# A nanobody against the mRNA interferase MazF

The nanobody covered a surface of bacterial MazF made of a loop with acidic and hydrophobic side chains, the exposed edge of a strand, and a helix bearing arginines beside a nonpolar patch. All structures and binding effects here were computed, with none measured experimentally.

MazF sequence: MVKRGDIISAVLPGDYGKPRPVLVVQSDLFDQHPSVTVLPITSHMVDAPLFRLSLDPERTGLNRPSQVMIDKATTIARKRLVQPIGRMPEDDMLRLNRLLAVFMGIVT

Starting nanobody: QVQLVESGGGLVQVGGSLRLSCVVSGSFNPNYSLGWYRQAPGKRREMVADIIALGLPLYAGSVKGRFTISRDNAKKTSYLQMNNVKPEDTGVYYCRLDAPGPYWGQGTQVTVSS

The predicted pose of the binder on its target:
Amino acid sequence: MVKRGDIISAVLPGDYGKPRPVLVVQSDLFDQHPSVTVLPITSHMVDAPLFRLSLDPERTGLNRPSQVMIDKATTIARKRLVQPIGRMPEDDMLRLNRLLAVFMGIVT
Amino acid sequence: QVQLVESGGGLVQVGGSLRLSCVVSGSFNPNYSLGWYRQAPGKRREMVADIIALGLPLYAGSVKGRFTISRDNAKKTSYLQMNNVKPEDTGVYYCRLDAPGPYWGQGTQVTVSS
Repeated sequence: MVKRGDIISAVLPGDYGKPRPVLVVQSDLFDQHPSVTVLPITSHMVDAPLFRLSLDPERTGLNRPSQVMIDKATTIARKRLVQPIGRMPEDDMLRLNRLLAVFMGIVT
Repeated sequence: QVQLVESGGGLVQVGGSLRLSCVVSGSFNPNYSLGWYRQAPGKRREMVADIIALGLPLYAGSVKGRFTISRDNAKKTSYLQMNNVKPEDTGVYYCRLDAPGPYWGQGTQVTVSS
């Protein structure tokens, strides 16, 4: 069962079948919905603290330092999720939730 | 080339107060996440408080209302004001900066005694 906060490899539209790590951000209240909303994770580190949240490989199951791309929310069919990688630590999810809400204009 | 140095730890009586400081040397951006974690004996390191981008404060539930995080950007310094301390607040307190990628200080010991 896929849960909010899971880090999973997924095939995003336009990736030509190449799986990439994503963070599930869709509420578990919607676990019967045929699609899932995710944030991409990249190992290409940039200095953009409003749009990027850095993750530790030791705490997430990722194989190198990576960032969640807060500005790139994408909704995909659930069948595009390929393989579990790990989970977001609870404290990282608190930071993520606040930054995402700011990006989406829900809070200041 | 980023370094973080914590100070201000020590012994404090239950119900007392203590103020921790963390000085950042090297590259600093006011929108970097700069916060405090703690590790009690036999437990995982856990977030205590953070100031994330745009100066937004976050707190762990166990410290909300008792601890206050603040920042002096000109001095590249984070402060953690610990009030009404409890025995469960005992641990090593670490400063963490996301700049980008996490940087950690070496920690400062806080011991709450009765």

Numbering runs sequentially along each chain and follows no antibody scheme. At the start, the binder's CDR1 lay against MazF's loop at D47 and P49, and CDR3 met the strand at S54. CDR2 spanned target L50 and the helix residues R95, R98 and L99, while the binder's framework residues Y37 and M47 reached target D91. Each mutant was made from the running best, initially this design.

## Around the loop, strand and helix

The first mutant combined N29K, N31V and L58Y. Binder N29 had grazed target D47 and P49, N31 had rested on P49, and L58 had lain against R95 and R98. The predicted hold on MazF was far looser. No reliable binding pose emerged, so the damage could not be traced to any one mutation.

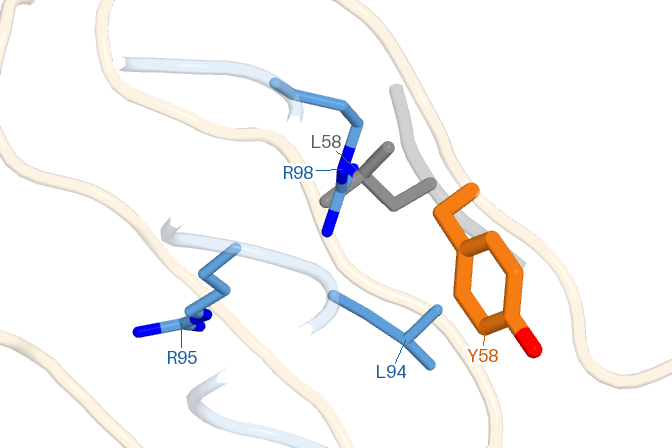
L58Y beside MazF L94, R95 and R98, with the old side chain gray, the new one orange and target residues blue. Only one of the repeated predictions is pictured each time, with dashes for its possible hydrogen bonds; the text counts only contacts that most of the models share.

S33K and P102A changed a serine that skimmed target R95 and a proline that skimmed S54 and D56. The pair was a probable impairment, and a large one, leaving the binder's placement uncertain. A lysine near R95 might have been repelled, although its effect was not isolated.

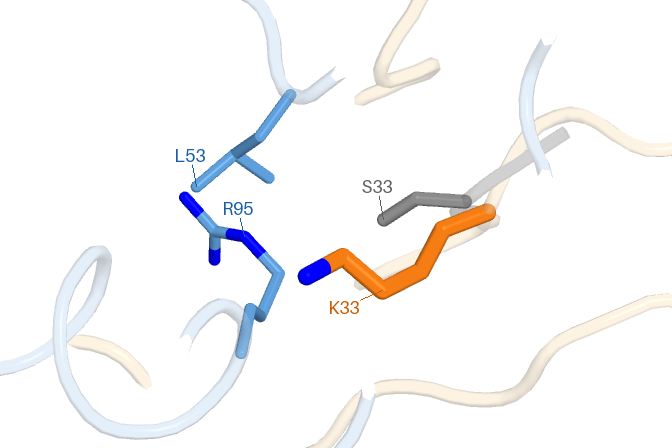
S33K, laid onto the earlier design's pose, near MazF L53 and R95.

Next came Y32D, L34M and L58I. Binder Y32 had hydrogen-bonded to target D47 and leaned on D47 and P49, L34 had made no lasting contact, and L58 had touched R95 and R98. Taken together, the mutations appeared to disfavor modelled binding strongly. There was no dependable structure to inspect, but an aspartate facing D47 was a plausible liability.

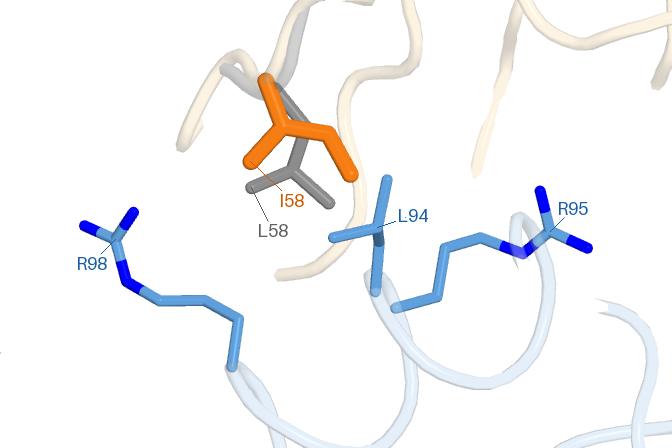
L58I, superimposed on the earlier pose, with MazF L94, R95 and R98.

D50E, L56Y and D98L altered, respectively, a salt bridge to target R95, a contact with R98, and hydrogen bonds to S54. Compared with the running best, this binder showed a large loss of predicted affinity and found no settled pose. Leucine's side chain cannot hydrogen-bond, and the longer glutamate may have misplaced the salt bridge.

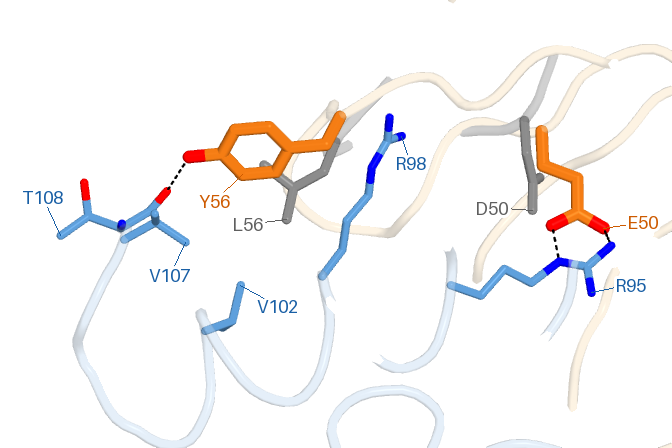
L56Y and D50E with MazF R95, R98 and V102.

L54M, D98K and G101F replaced a leucine resting on target L50 and two residues bonded to target S54, the glycine through its backbone. With these in place, MazF was predicted to be engaged far worse than by the running best. The complex was poorly defined; a reversed charge or a bulky ring could have pushed CDR3 off the strand.

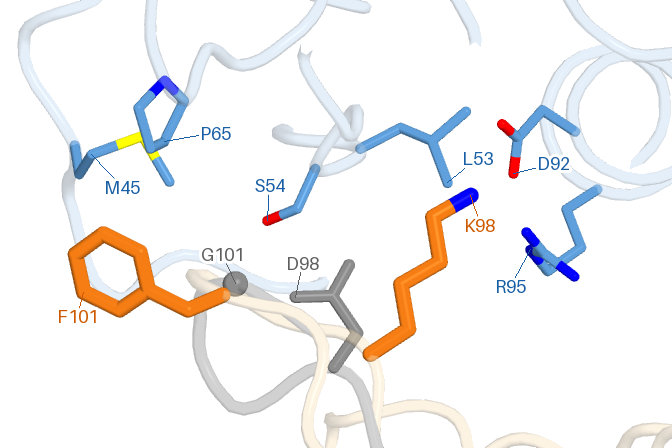
G101F and D98K, overlaid on the earlier pose, near MazF L53, S54 and R95.

## The target loop and its hydrophobic neighbors

L54H changed only the binder leucine that lay on target L50. This variant showed poorer predicted binding. The histidine found no steady partner, and binder Y37 lost its hydrogen bonds to target D91 and R95, although binder M47 and D98 picked up contacts with R95. A polar ring probably suited this greasy spot less well.

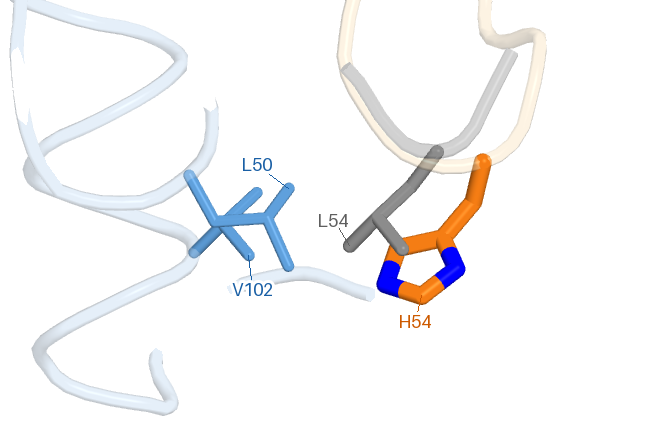
L54H beside MazF L50 and V102.

Y32D was then made alone, removing the tyrosine that bonded to target D47 and covered P49. The computed hold was far looser, with no convincing pose. Lost packing and repulsion between the aspartates were the likely causes. This mutation could by itself have accounted for the result of the earlier triple that contained it.

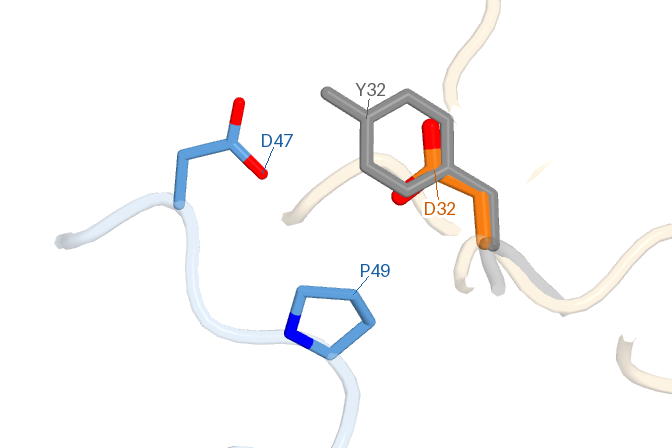
Y32D, placed on the earlier pose, with MazF D47 and P49.

A53V and A99P replaced one alanine touching target L50 and another with no regular partner. For binding, this was a probable impairment. The valine reached target L50, L99 and V102, and the proline met P49. However, binder L54 shifted from L50 to V102 and T108, binder I52 left L99, and G101 lost its bond to target S54. The added bulk seemed to gain contacts by displacing existing ones.

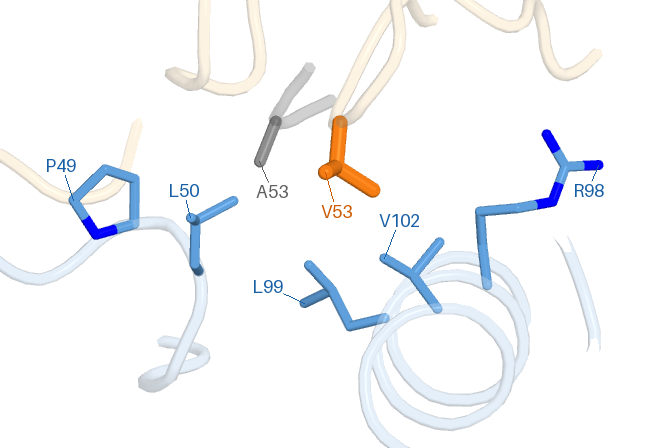
A53V among MazF P49, L50, L99 and V102.

N29L and P100K changed an asparagine at the fringe of target D47 and P49 and a proline seated on D47. Together they appeared to disfavor predicted binding heavily. Without a trustworthy pose the cause stayed unclear, though the proline may have helped shape CDR3.

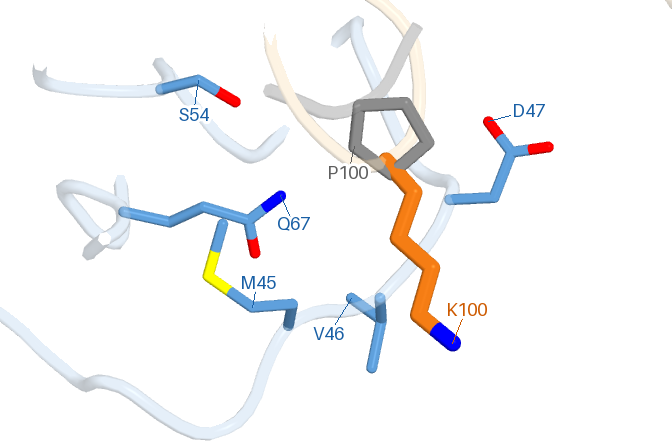
P100K near MazF M45, V46 and D47.

## The CDR contacts from strand edge to helix

L54I and P102H changed the leucine on target L50 and the proline that brushed S54 and D56. Relative to the running best, the binder showed a gain in predicted affinity, and both mutations were carried forward. The isoleucine only grazed target T108, and the histidine only grazed S54 and D56. Elsewhere, binder D50 gained a salt bridge and a backbone hydrogen bond to target R98, and N29 settled on P49, while binder I52 and A53 lost packing. The benefit may have come from this rearrangement, since the mutated residues' own contacts explained little.

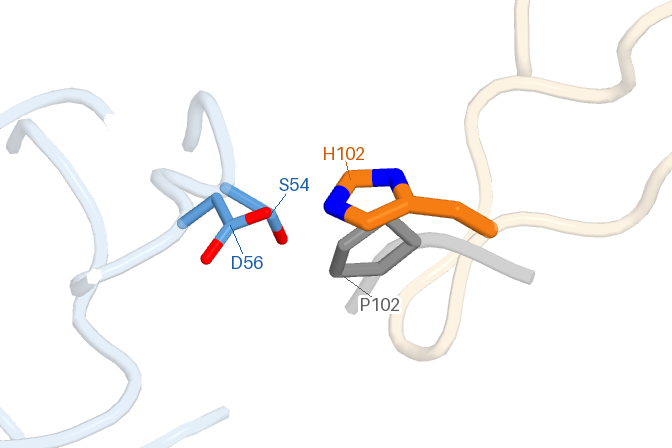
P102H beside MazF S54 and D56.

On this background, Y32D was paired with the reversion H102P, removing the tyrosine on target D47 and P49 and the histidine near S54 and D56. The target was engaged far worse in the prediction, and no clear pose remained. The result fitted the earlier suspicion about an acid facing D47.

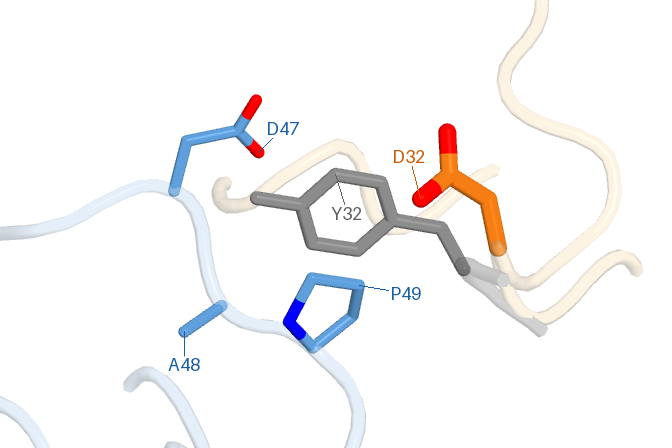
Y32D, mapped onto the earlier pose, with MazF D47, A48 and P49.

Y32F and L56G took away the hydroxyl of the tyrosine bonded to target D47 and the side chain of a leucine that lay on R98 and bonded to it through its backbone. The variant showed much poorer modelled binding and could not be placed reliably. Either loss could have mattered, as could the flexibility that glycine brought to CDR2.

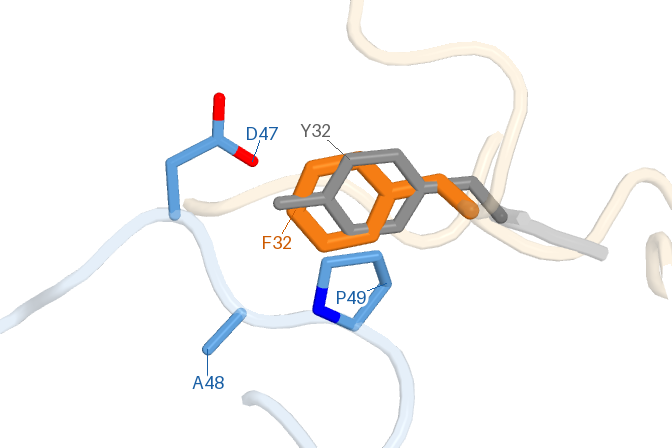
Y32F next to MazF D47, A48 and P49.

Y32H, I54L and L58I followed. The tyrosine had held target D47 and P49, the isoleucine had scarcely reached T108, and the leucine had spread over L94, R95 and R98. The predicted hold was tighter, and this became the running best. Binder H32 kept the bond to D47 and the contact with P49, the restored L54 met L50 and V102, and I58 rested on R95. Binder I52 regained target R95 and L99, and D98 regained the backbone of S54, although some CDR1 packing and the backbone bond from D50 were lost. Histidine apparently could do the tyrosine's job, but no single mutation could be credited.

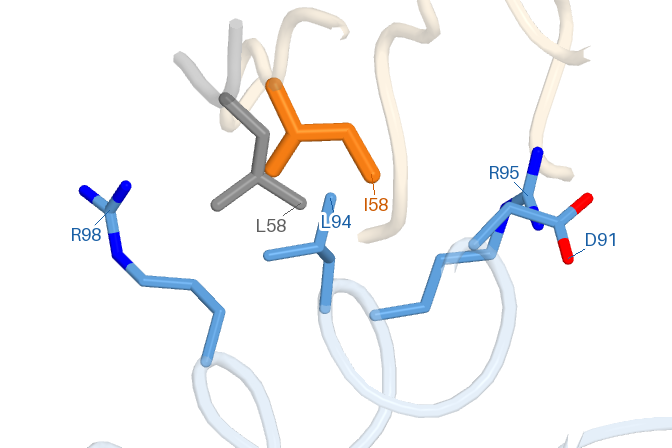
L58I with MazF D91, L94, R95 and R98.

H32M and H102N replaced both new histidines. The first had engaged target D47 and P49, while the second by now lay against S54 and D56 and hydrogen-bonded to D56. The pair was a probable impairment. Binder N102 kept the D56 bond and bonded to the backbone of S54, whereas M32 hardly touched the loop. Although binder N29 picked up a bond to D47, losing the polar ring at position 32 seemed the likelier cost.

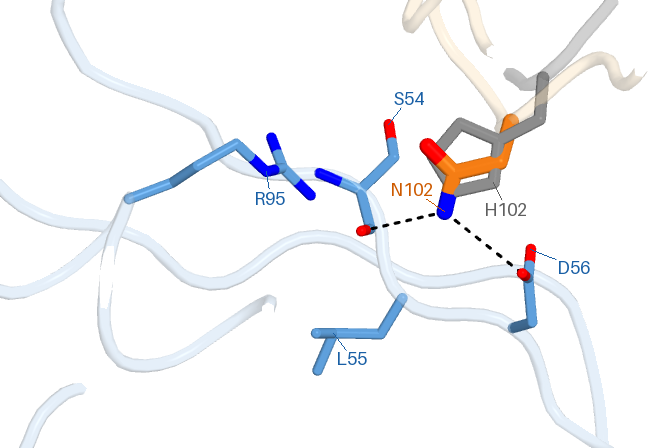
H102N alongside MazF S54, L55 and D56.

## CDR2 and the helix face

N31L, L54I and L56I changed residues that had, respectively, rested on target P49, covered L50 and V102, and brushed R98 and V102. As a set, they appeared to disfavor computed binding strongly. Binder L31 kept P49 and I56 reached R98, but I54 had no stable contact. Binder D98 also lost its bonds to target S54, and P100 left V46. Since L54I had earlier been part of an improvement, the trouble probably depended on context, perhaps on having two β-branched residues close together.

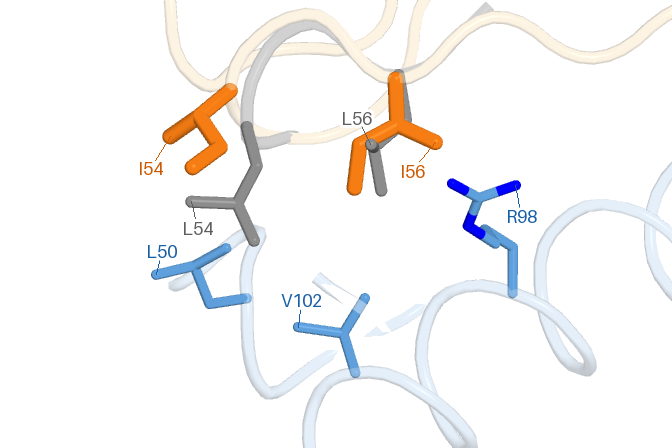
L54I and L56I near MazF L50, R98 and V102.

L56Y alone replaced the leucine that only skirted target R98 and V102. Against the running best, it showed a gain in predicted affinity and was kept. The tyrosine lay against R98, with no contacts changing elsewhere, and its broad ring probably offered the arginine a better surface. This pointed to D50E or D98L as the problem in the earlier mutant containing L56Y, although the background had differed.

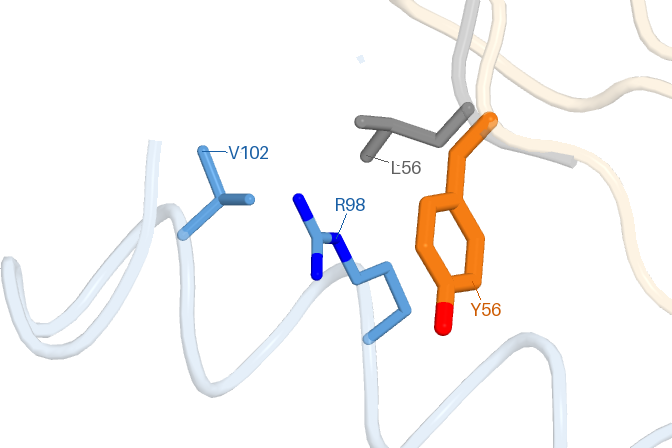
L56Y with MazF R98 and V102.

Y59G and D98E changed a tyrosine that glanced off target L94 and the aspartate bonded to S54. With both in place, MazF was expected to be engaged worse than by the running best. The glycine made no steady contact, and the glutamate kept the S54 bonds, but binder H102 lost its bond to target D56. The longer acid may have nudged CDR3, or the glycine may have loosened the support for CDR2.

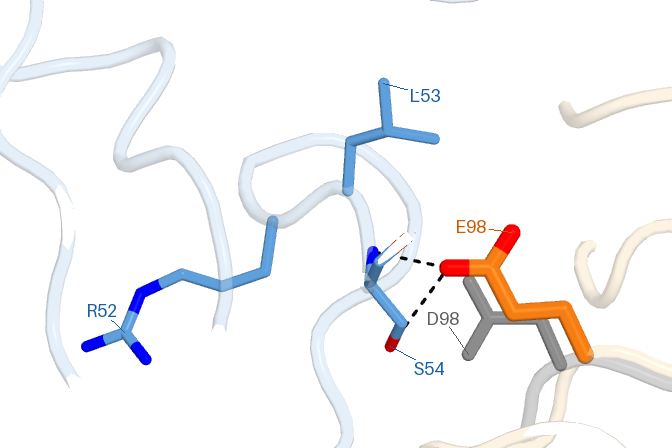
D98E beside MazF R52, L53 and S54.

I52L, Y56G and I58R altered the isoleucine lying across target R95, R98 and L99, the tyrosine on R98, and the isoleucine on R95. This variant showed far poorer predicted binding, with no credible pose. Stripping away the ring and adding positive charge beside the target's arginines were both plausible causes.

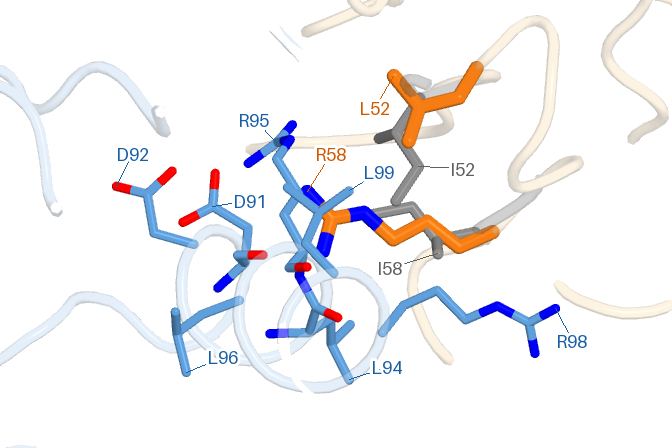
I58R and I52L, set on the earlier pose, with MazF L94, R95, R98 and L99.

## The interface as a whole

The best design overall was the one produced by the single L56Y mutation. It differed from the start by Y32H, L56Y, L58I and P102H, and was predicted to bind far better, with a confidently modelled interface.

Final nanobody: QVQLVESGGGLVQVGGSLRLSCVVSGSFNPNHSLGWYRQAPGKRREMVADIIALGYPIYAGSVKGRFTISRDNAKKTSYLQMNNVKPEDTGVYYCRLDAPGHYWGQGTQVTVSS

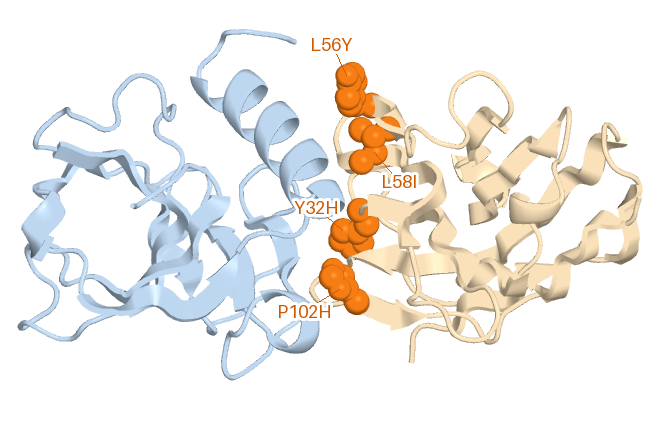
The final complex, with MazF pale blue, the binder pale orange and side chains that differ from the start as orange spheres.

At MazF's loop, the predictions favored a hydrogen-bonding ring at binder position 32, histidine or tyrosine, to meet D47 and cover P49, supported by binder N31 and P100. At the strand, they favored aspartate at 98 and glycine at 101 bonding to target S54, with histidine at 102 reaching D56.

Along the helix, the preferred binder set D50 against target R95, Y37 against D91 and R95, isoleucines at 52 and 58 against the helix surface, and a tyrosine at 56 against R98. That tyrosine was the only improvement isolated by a single mutation. A small alanine at 53 and a leucine at 54 covered target L50.

The predictions argued most directly against aspartate at 32 and histidine at 54. With less certainty, because other mutations came with them, they also disfavored glycine at 56, extra bulk at 53, replacement of D98, and new positive charges near the target's arginines.